Nanobody substitutions against an archaeal DUF3227 protein

The target was a DUF3227 domain-containing protein from a Nitrososphaeria archaeon, and the sequence used may represent just one domain. Its binding site spanned several helices and the adjoining loops.

Target sequence: MIEDKPRTGKGERELVIHIKEIFRSTLKDLLGPSGLNALEHYLSRKLQDNMYEVFVSSPSTFYAVLRSFLGKGADAILRIAATKLIEDGKIIGLSAGEFVELMKRNDEESYRRFVNSFRRG

The binder was a 119-residue nanobody that began as: QVQLVESGGGLVQAGGSLRLSCGASGTSVSKYDMGWYRQASGKQRELVASIHTGGIKDYADSVKGRFTISRDNAKNTVYLQMNSLKPEDTAVYYCKASVTVSLRRYDYWGQGTQVTVSS

Modelled complex:
Amino acid sequence: MIEDKPRTGKGERELVIHIKEIFRSTLKDLLGPSGLNALEHYLSRKLQDNMYEVFVSSPSTFYAVLRSFLGKGADAILRIAATKLIEDGKIIGLSAGEFVELMKRNDEESYRRFVNSFRRG
Amino acid sequence: QVQLVESGGGLVQAGGSLRLSCGASGTSVSKYDMGWYRQASGKQRELVASIHTGGIKDYADSVKGRFTISRDNAKNTVYLQMNSLKPEDTAVYYCKASVTVSLRRYDYWGQGTQVTVSS
Repeated sequence: MIEDKPRTGKGERELVIHIKEIFRSTLKDLLGPSGLNALEHYLSRKLQDNMYEVFVSSPSTFYAVLRSFLGKGADAILRIAATKLIEDGKIIGLSAGEFVELMKRNDEESYRRFVNSFRRG
Repeated sequence: QVQLVESGGGLVQAGGSLRLSCGASGTSVSKYDMGWYRQASGKQRELVASIHTGGIKDYADSVKGRFTISRDNAKNTVYLQMNSLKPEDTAVYYCKASVTVSLRRYDYWGQGTQVTVSS
């Protein structure tokens, strides 16, 4: 038996949707509609997936592709986005720098902290 | 239940090449983020190369242009081709498989294979 997926509960699906929505809204505010459309086009093609799904499921993959597109600007954009999310009360318990560093790490603890930083409410 | 077994390590002269293999059982490598990590004596384990679902590859700066990660889904195996080896590449190399299920990340590690590069 190869598959090791527990069933996703209703609360988890709602959190995934919430995270995607607030991140997209934050990026839209930062980049404007045209800038966001360009980013979405590039990242979704490179990821061969919805970029927001990848942001939630594998932040390190998202970062790698964002870095390939924006170079050092990837860190700057993410830090600004994290700051806005913190100011809006959407992310708690981390500084913007800590949030971006967690995204880069590909390990269980970093991912748990990344997910747990999002306010569920 | 996921088992990863590395092979292909050994002793090689500087400038030489090695190809590491990571064979998987109990799962399909196509559904996982796969990576190679290394740990030199007295140092922390560091990422060397990764291949994400969808085929996105990433490399540590110290190995770019010299190392290539690849995945063969039919053989359920991930490879690390290491060219132009340097003494500082000496380390135990580990394969890792990672997956996210229901907002939880699960990591599975192999036992490691030693690579020693002599000058």

All structures and outcomes described here were predicted by computation, and none was measured in an experiment. Residues are numbered sequentially along each chain, without an antibody numbering scheme.

All three of the starting binder's recognition loops, or CDRs, reached the target. Asp33 in CDR1 hydrogen-bonded to target Ser58, while His52 and Ile56 in CDR2 met target Thr61 and Val65. CDR3 stretched from the helix around target Leu15, past target Ser57, to the region around target Asn106 and Tyr111. Each round modified the best design so far, called the baseline, and was judged against it.

Round 1 tried H52Y/R105P, and my read was a probable large loss in affinity. In the baseline, binder His52 hydrogen-bonded to target Thr61, and binder Arg105 to target Asn106 and the Ser57 backbone. The variant could not be placed reliably on the target, leaving no new contacts to inspect. Proline lacks arginine's hydrogen-bond donors and restricts the backbone, so it may have disturbed CDR3, but the two substitutions' effects could not be separated. Neither was kept.

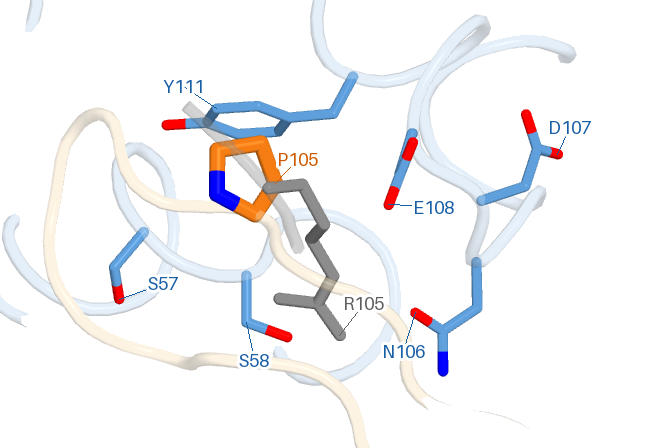
R105P laid onto the earlier design's pose, with the old side chain gray, the new one orange, and target residues including Ser57, Asn106 and Tyr111 blue. Throughout, dashed lines are the polar contacts of just the one model drawn; the text follows the consensus of the predictions, so the two can differ.

In round 2, I56V was predicted to be beneficial for binding. Binder Ile56 had rested against target Val65, whereas valine, one carbon smaller, lay against both Val65 and Leu47. The shorter side chain may have settled more comfortably on this hydrophobic patch. Val56 entered the baseline.

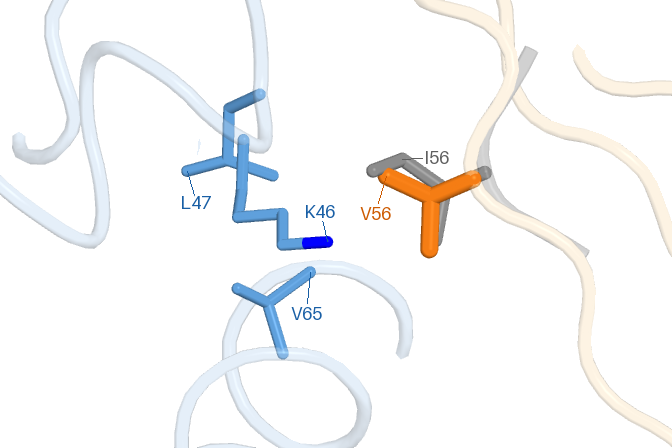
I56V beside target Lys46, Leu47 and Val65.

With R105F/D107E in round 3, the modelled binder appeared to bind more tightly. Binder Phe105 gave up arginine's hydrogen bonds but kept contact with target Tyr111 and spread across target Asn106, Asp107 and Glu108. The binder's own Asp107 had sat close to the like-charged target Glu108, and its replacement only grazed that region. Binder Ser98 also gained a hydrogen bond to target Asn106. Broader packing, reduced repulsion or both could have helped, and the pair was carried forward.

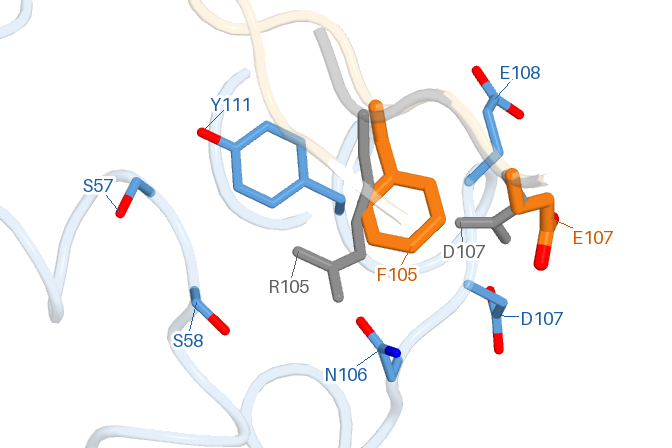
R105F/D107E with target Ser57, Asn106, Asp107, Glu108 and Tyr111.

According to the prediction for round 4, the T53R variant bound about as well as the baseline. Binder Thr53 in CDR2 had no lasting contact with the target, while arginine formed a salt bridge with target Asp49. Such a pair can cost as much in lost hydration and mobility as it returns, which may explain the even result. The baseline kept threonine.

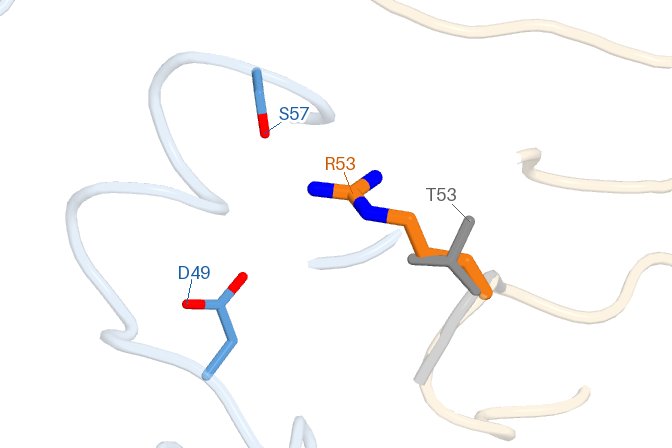
T53R near target Asp49 and Ser57.

In round 5, D33P/L103M probably left the binder holding the target far less tightly. Proline removed the hydrogen bond from binder Asp33 to target Ser58. Binder Met103 retained leucine's contacts with target Glu12, Leu15, Val16 and Val115 and added the target's Val56, while CDR2 gained contacts with target Thr61 and Ala64. The lost hydrogen bond, a constrained CDR1 or methionine's flexibility might have outweighed these additions. The variant was dropped.

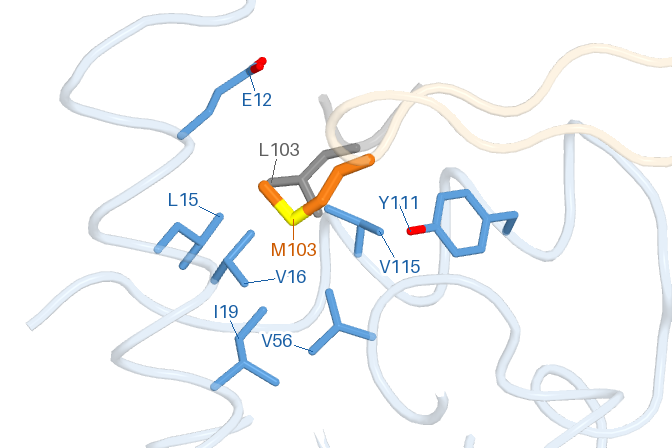
L103M among target Glu12, Leu15, Val16, Val56 and Val115.

Round 6 tried F105R, which I read as a probable loss in affinity. The restored arginine recovered its hydrogen bonds to target Asn106 and the Ser57 backbone, but lost phenylalanine's broad packing. Binder Glu107 also came up against target Glu108, gaining a backbone hydrogen bond while bringing like charges together. This reversal isolated position 105 and suggested that an aromatic face suited the surface better than arginine did. Phe105 stayed.

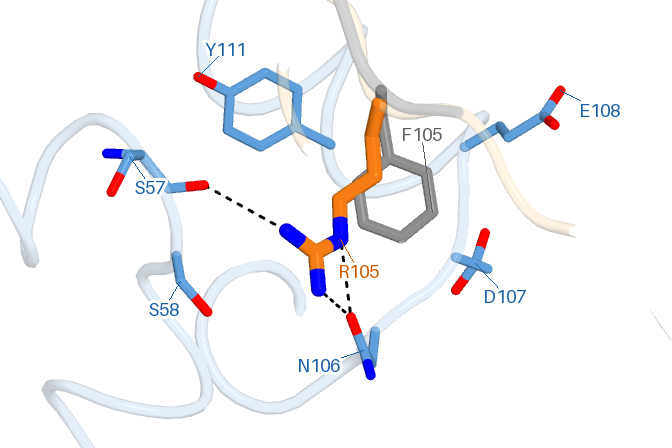
F105R with target Ser57, Asn106, Glu108 and Tyr111.

For binding to the target, H52Y/T53R in round 7 was predicted to be detrimental. Where binder His52 had leaned on target Thr61, tyrosine also covered Ser60 and Ala64, and binder Arg53 again paired with target Asp49. Binder Asp33 gained a hydrogen bond to target Thr61, and binder Val56 reached target Ala64. These added contacts did not explain the decline, and the baseline was unchanged.

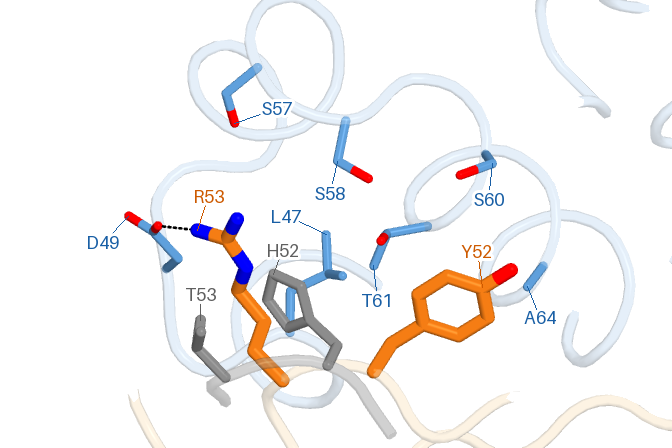
H52Y/T53R near target Asp49, Ser60, Thr61 and Ala64.

With G54N/T100Y in round 8, the binder appeared in the model to bind much less tightly. Binder position 54 only brushed the target as either glycine or asparagine. Binder Tyr100 still lay against target Ser57 and Tyr111, but lost threonine's hydrogen bond to the Ser57 backbone, although binder His52 gained one to target Thr61. Tyrosine's hydroxyl probably sat too far out to replace threonine's, and losing glycine may also have strained CDR2. Both substitutions were discarded.

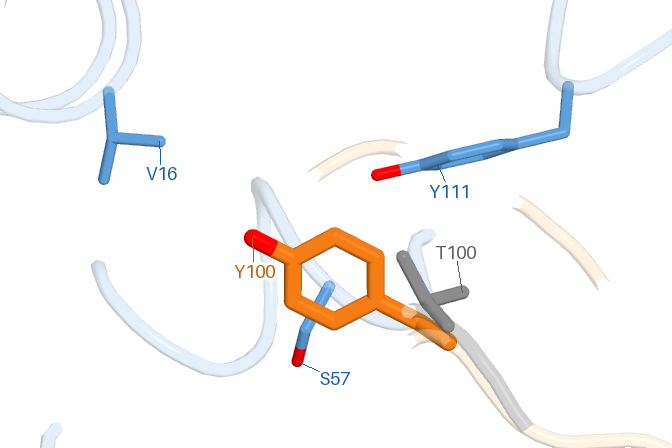
T100Y beside target Val16, Ser57 and Tyr111.

The prediction for round 9 had the S98E/S102N/R104K variant binding far worse than the baseline. Binder Ser98 had hydrogen-bonded to target Asn106, and binder Ser102 to target Thr8 and the Arg7 backbone, while binder Arg104 made only glancing contact. No dependable arrangement of the new complex emerged. Larger side chains may have disrupted the serines' short-range bonds, but no single substitution could be blamed, and none was retained.

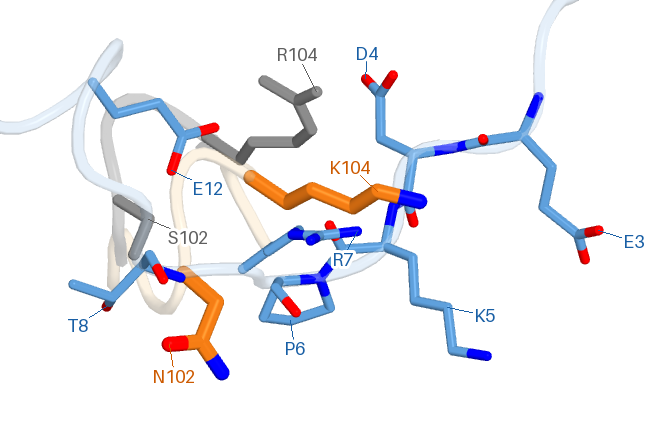
S102N/R104K laid onto the earlier design's pose, near target Arg7, Thr8 and Glu12.

In round 10, S98I/R104G probably left binding much weaker. Binder Ile98 touched target Asn106 but had no hydroxyl to bond with it, and binder Phe105 lost its own contact with that residue. Binder Gly104 gave up arginine's light touch on target Glu12 and Tyr111. A poorer fit around Asn106 or a floppier CDR3 could have been responsible. The baseline stood.

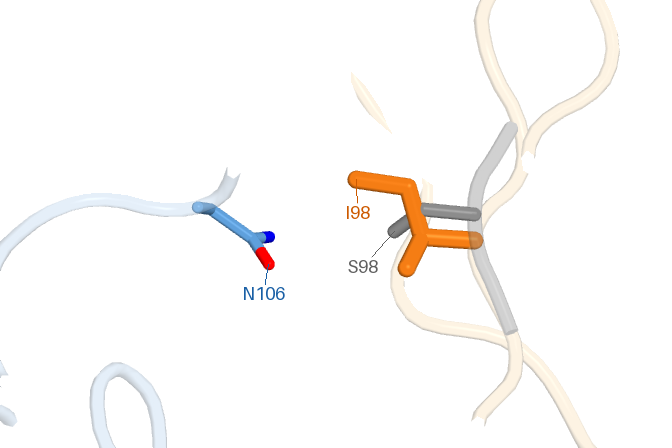
S98I next to target Asn106.

My read on T100S/S102Y in round 11 was a large drop in predicted affinity. Binder Ser100 preserved threonine's contacts and added a hydrogen bond to target Tyr111. Binder Tyr102 lost serine's hydrogen bonds to target Arg7 and Thr8 and merely skimmed Glu12, and the binder shifted on the target. The contacts pointed more toward position 102, though neither substitution was tested alone. The pair was set aside.

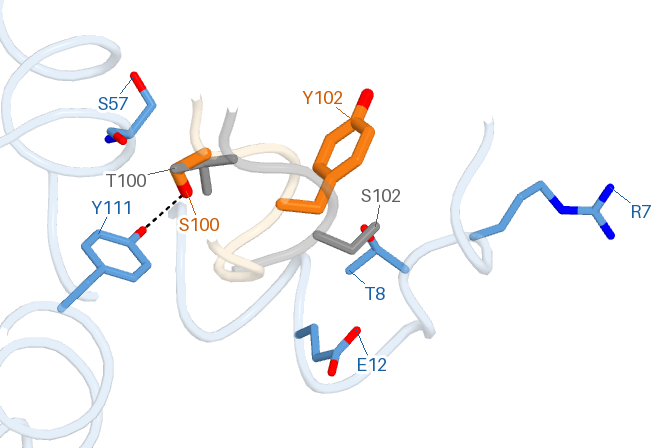
T100S/S102Y with target Arg7, Thr8, Glu12, Ser57 and Tyr111.

In round 12, H52Y alone was computed to be detrimental to binding. As in round 7, tyrosine extended histidine's contact with target Thr61 to Ser60 and Ala64, and binder Asp33 gained a hydrogen bond to Thr61. The substitution was therefore unfavorable in this baseline even without Arg53, for reasons the contacts did not reveal. His52 remained.

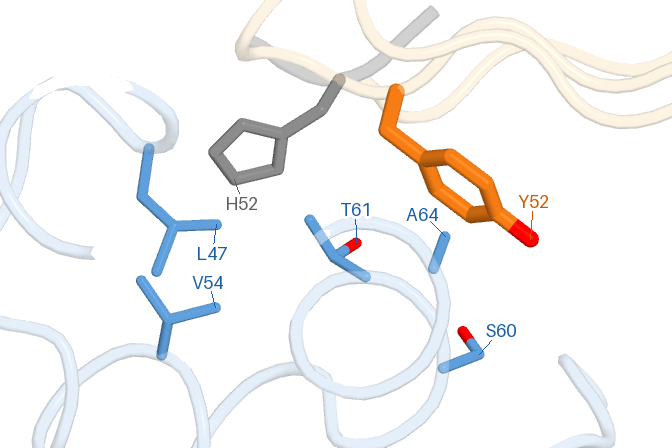
H52Y near target Val54, Ser60, Thr61 and Ala64.

With H52N/L103H in round 13, the binder was predicted to hold the target far less tightly. Binder His52 had rested on target Thr61, and binder Leu103 on the largely hydrophobic patch around target Leu15, Val16 and Val115. The variant's placement was too uncertain to interpret. A polar histidine plausibly suited that patch poorly, although the asparagine could also have contributed. Neither was adopted.

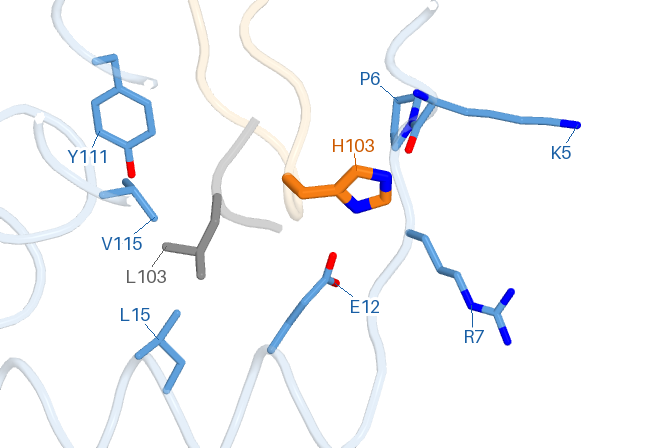
L103H laid onto the earlier design's pose, among target Glu12, Leu15, Tyr111 and Val115.

According to the prediction for round 14, the H52Y/T53R/V56Y variant bound better than the baseline. Binder Val56 had contacted target Leu47, Thr61 and Val65. Tyr56 instead lay against target Lys46, Ala64 and Val65 and hydrogen-bonded to Ser68 and the Ala64 backbone. Binder Tyr52 kept the contact with target Thr61, reached Val54 and hydrogen-bonded to Asp49, while binder Arg53 bonded to target Ser57. Binder Glu107 also gained a hydrogen bond to the target's Glu108 backbone.

Only V56Y distinguished this variant from that of round 7, so it turned an unfavorable combination into a favorable one. Its ring and hydroxyl may have seated CDR2 so that the neighboring substitutions found better partners, but whether it would help alone was untested. All three entered the baseline.

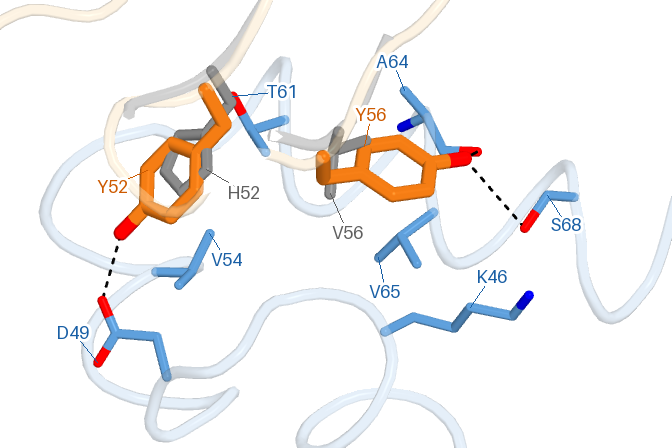
H52Y/V56Y with target Lys46, Asp49, Val54, Thr61, Ala64, Val65 and Ser68.

In round 15, T100W/F105I probably left the binder far more weakly attached. Binder Thr100 had hydrogen-bonded to the target's Ser57 backbone, and both it and binder Phe105 had touched target Tyr111. The variant yielded no trustworthy bound structure. Tryptophan may have been too bulky for threonine's place, and isoleucine offered no flat ring to replace phenylalanine's. The baseline was retained.

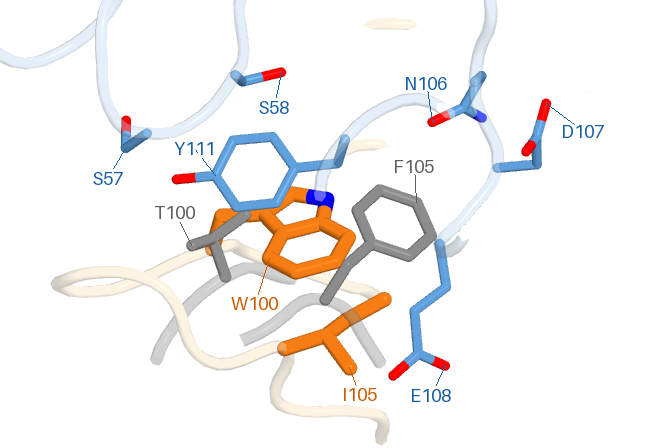
T100W/F105I near target Ser57, Asn106, Glu108 and Tyr111.

Round 16 tried R53K/F105I, and my read was a probable loss in affinity. Binder Lys53 lost arginine's hydrogen bond to target Ser57 and found no stable partner. Binder Ile105 still met target Glu108 and Tyr111, but no longer covered target Asn106 and Asp107. Either loss could have mattered, and neither substitution was kept. Since F105I also featured in round 15, the steeper fall there hinted at a cost from Trp100.

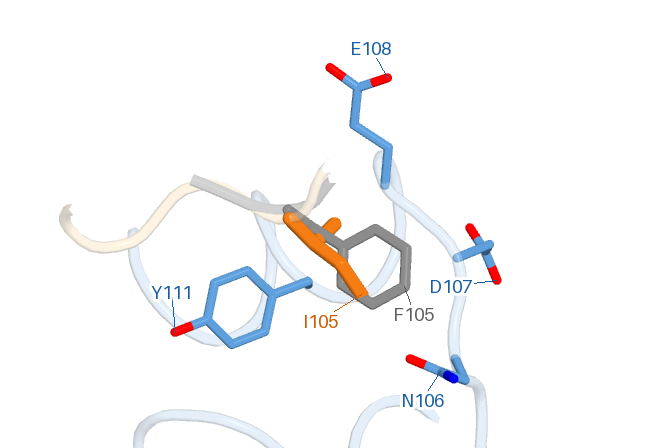
F105I beside target Asn106, Asp107, Glu108 and Tyr111.

The best design overall came from round 14 and differed from the start by H52Y/T53R/I56Y/R105F/D107E. It was predicted to bind far better than the starting nanobody, with a confidently modelled interface.

Final sequence: QVQLVESGGGLVQAGGSLRLSCGASGTSVSKYDMGWYRQASGKQRELVASIYRGGYKDYADSVKGRFTISRDNAKNTVYLQMNSLKPEDTAVYYCKASVTVSLRFYEYWGQGTQVTVSS

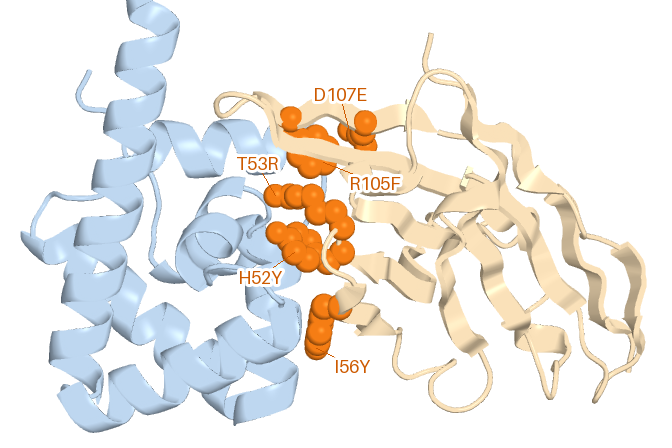
The whole final complex, with the target pale blue, the binder pale orange, and side chains that differ from the start as orange spheres.

In CDR3, the predictions favored an aromatic Phe105 lying across target Asn106 to Glu108 and Tyr111. They also favored keeping Leu103 on the hydrophobic patch of target Leu15, Val16 and Val115, and small hydroxyl-bearing side chains at binder positions 98 and 100, bonded to target Asn106 and the Ser57 backbone. Binder Ser102 and Asp33, the partner of target Ser58, seemed worth preserving too, although the evidence for all these retained residues came from combined substitutions. Binder Lys96, never varied, and Glu107 added hydrogen bonds to the target's backbone.

In CDR2, the predictions favored Tyr52, Arg53 and Tyr56 as a set, with the rings combining packing and hydrogen bonds along the target surface from Lys46 to Ser68. They disfavored Tyr52 while binder position 56 was valine, as well as combinations that put proline at 33 or 105, bulky rings at 100 or 102, or replacements at 98 or 103. Extra contacts or a new salt bridge did not by themselves ensure better predicted binding, and a side chain's value could depend on its neighbors.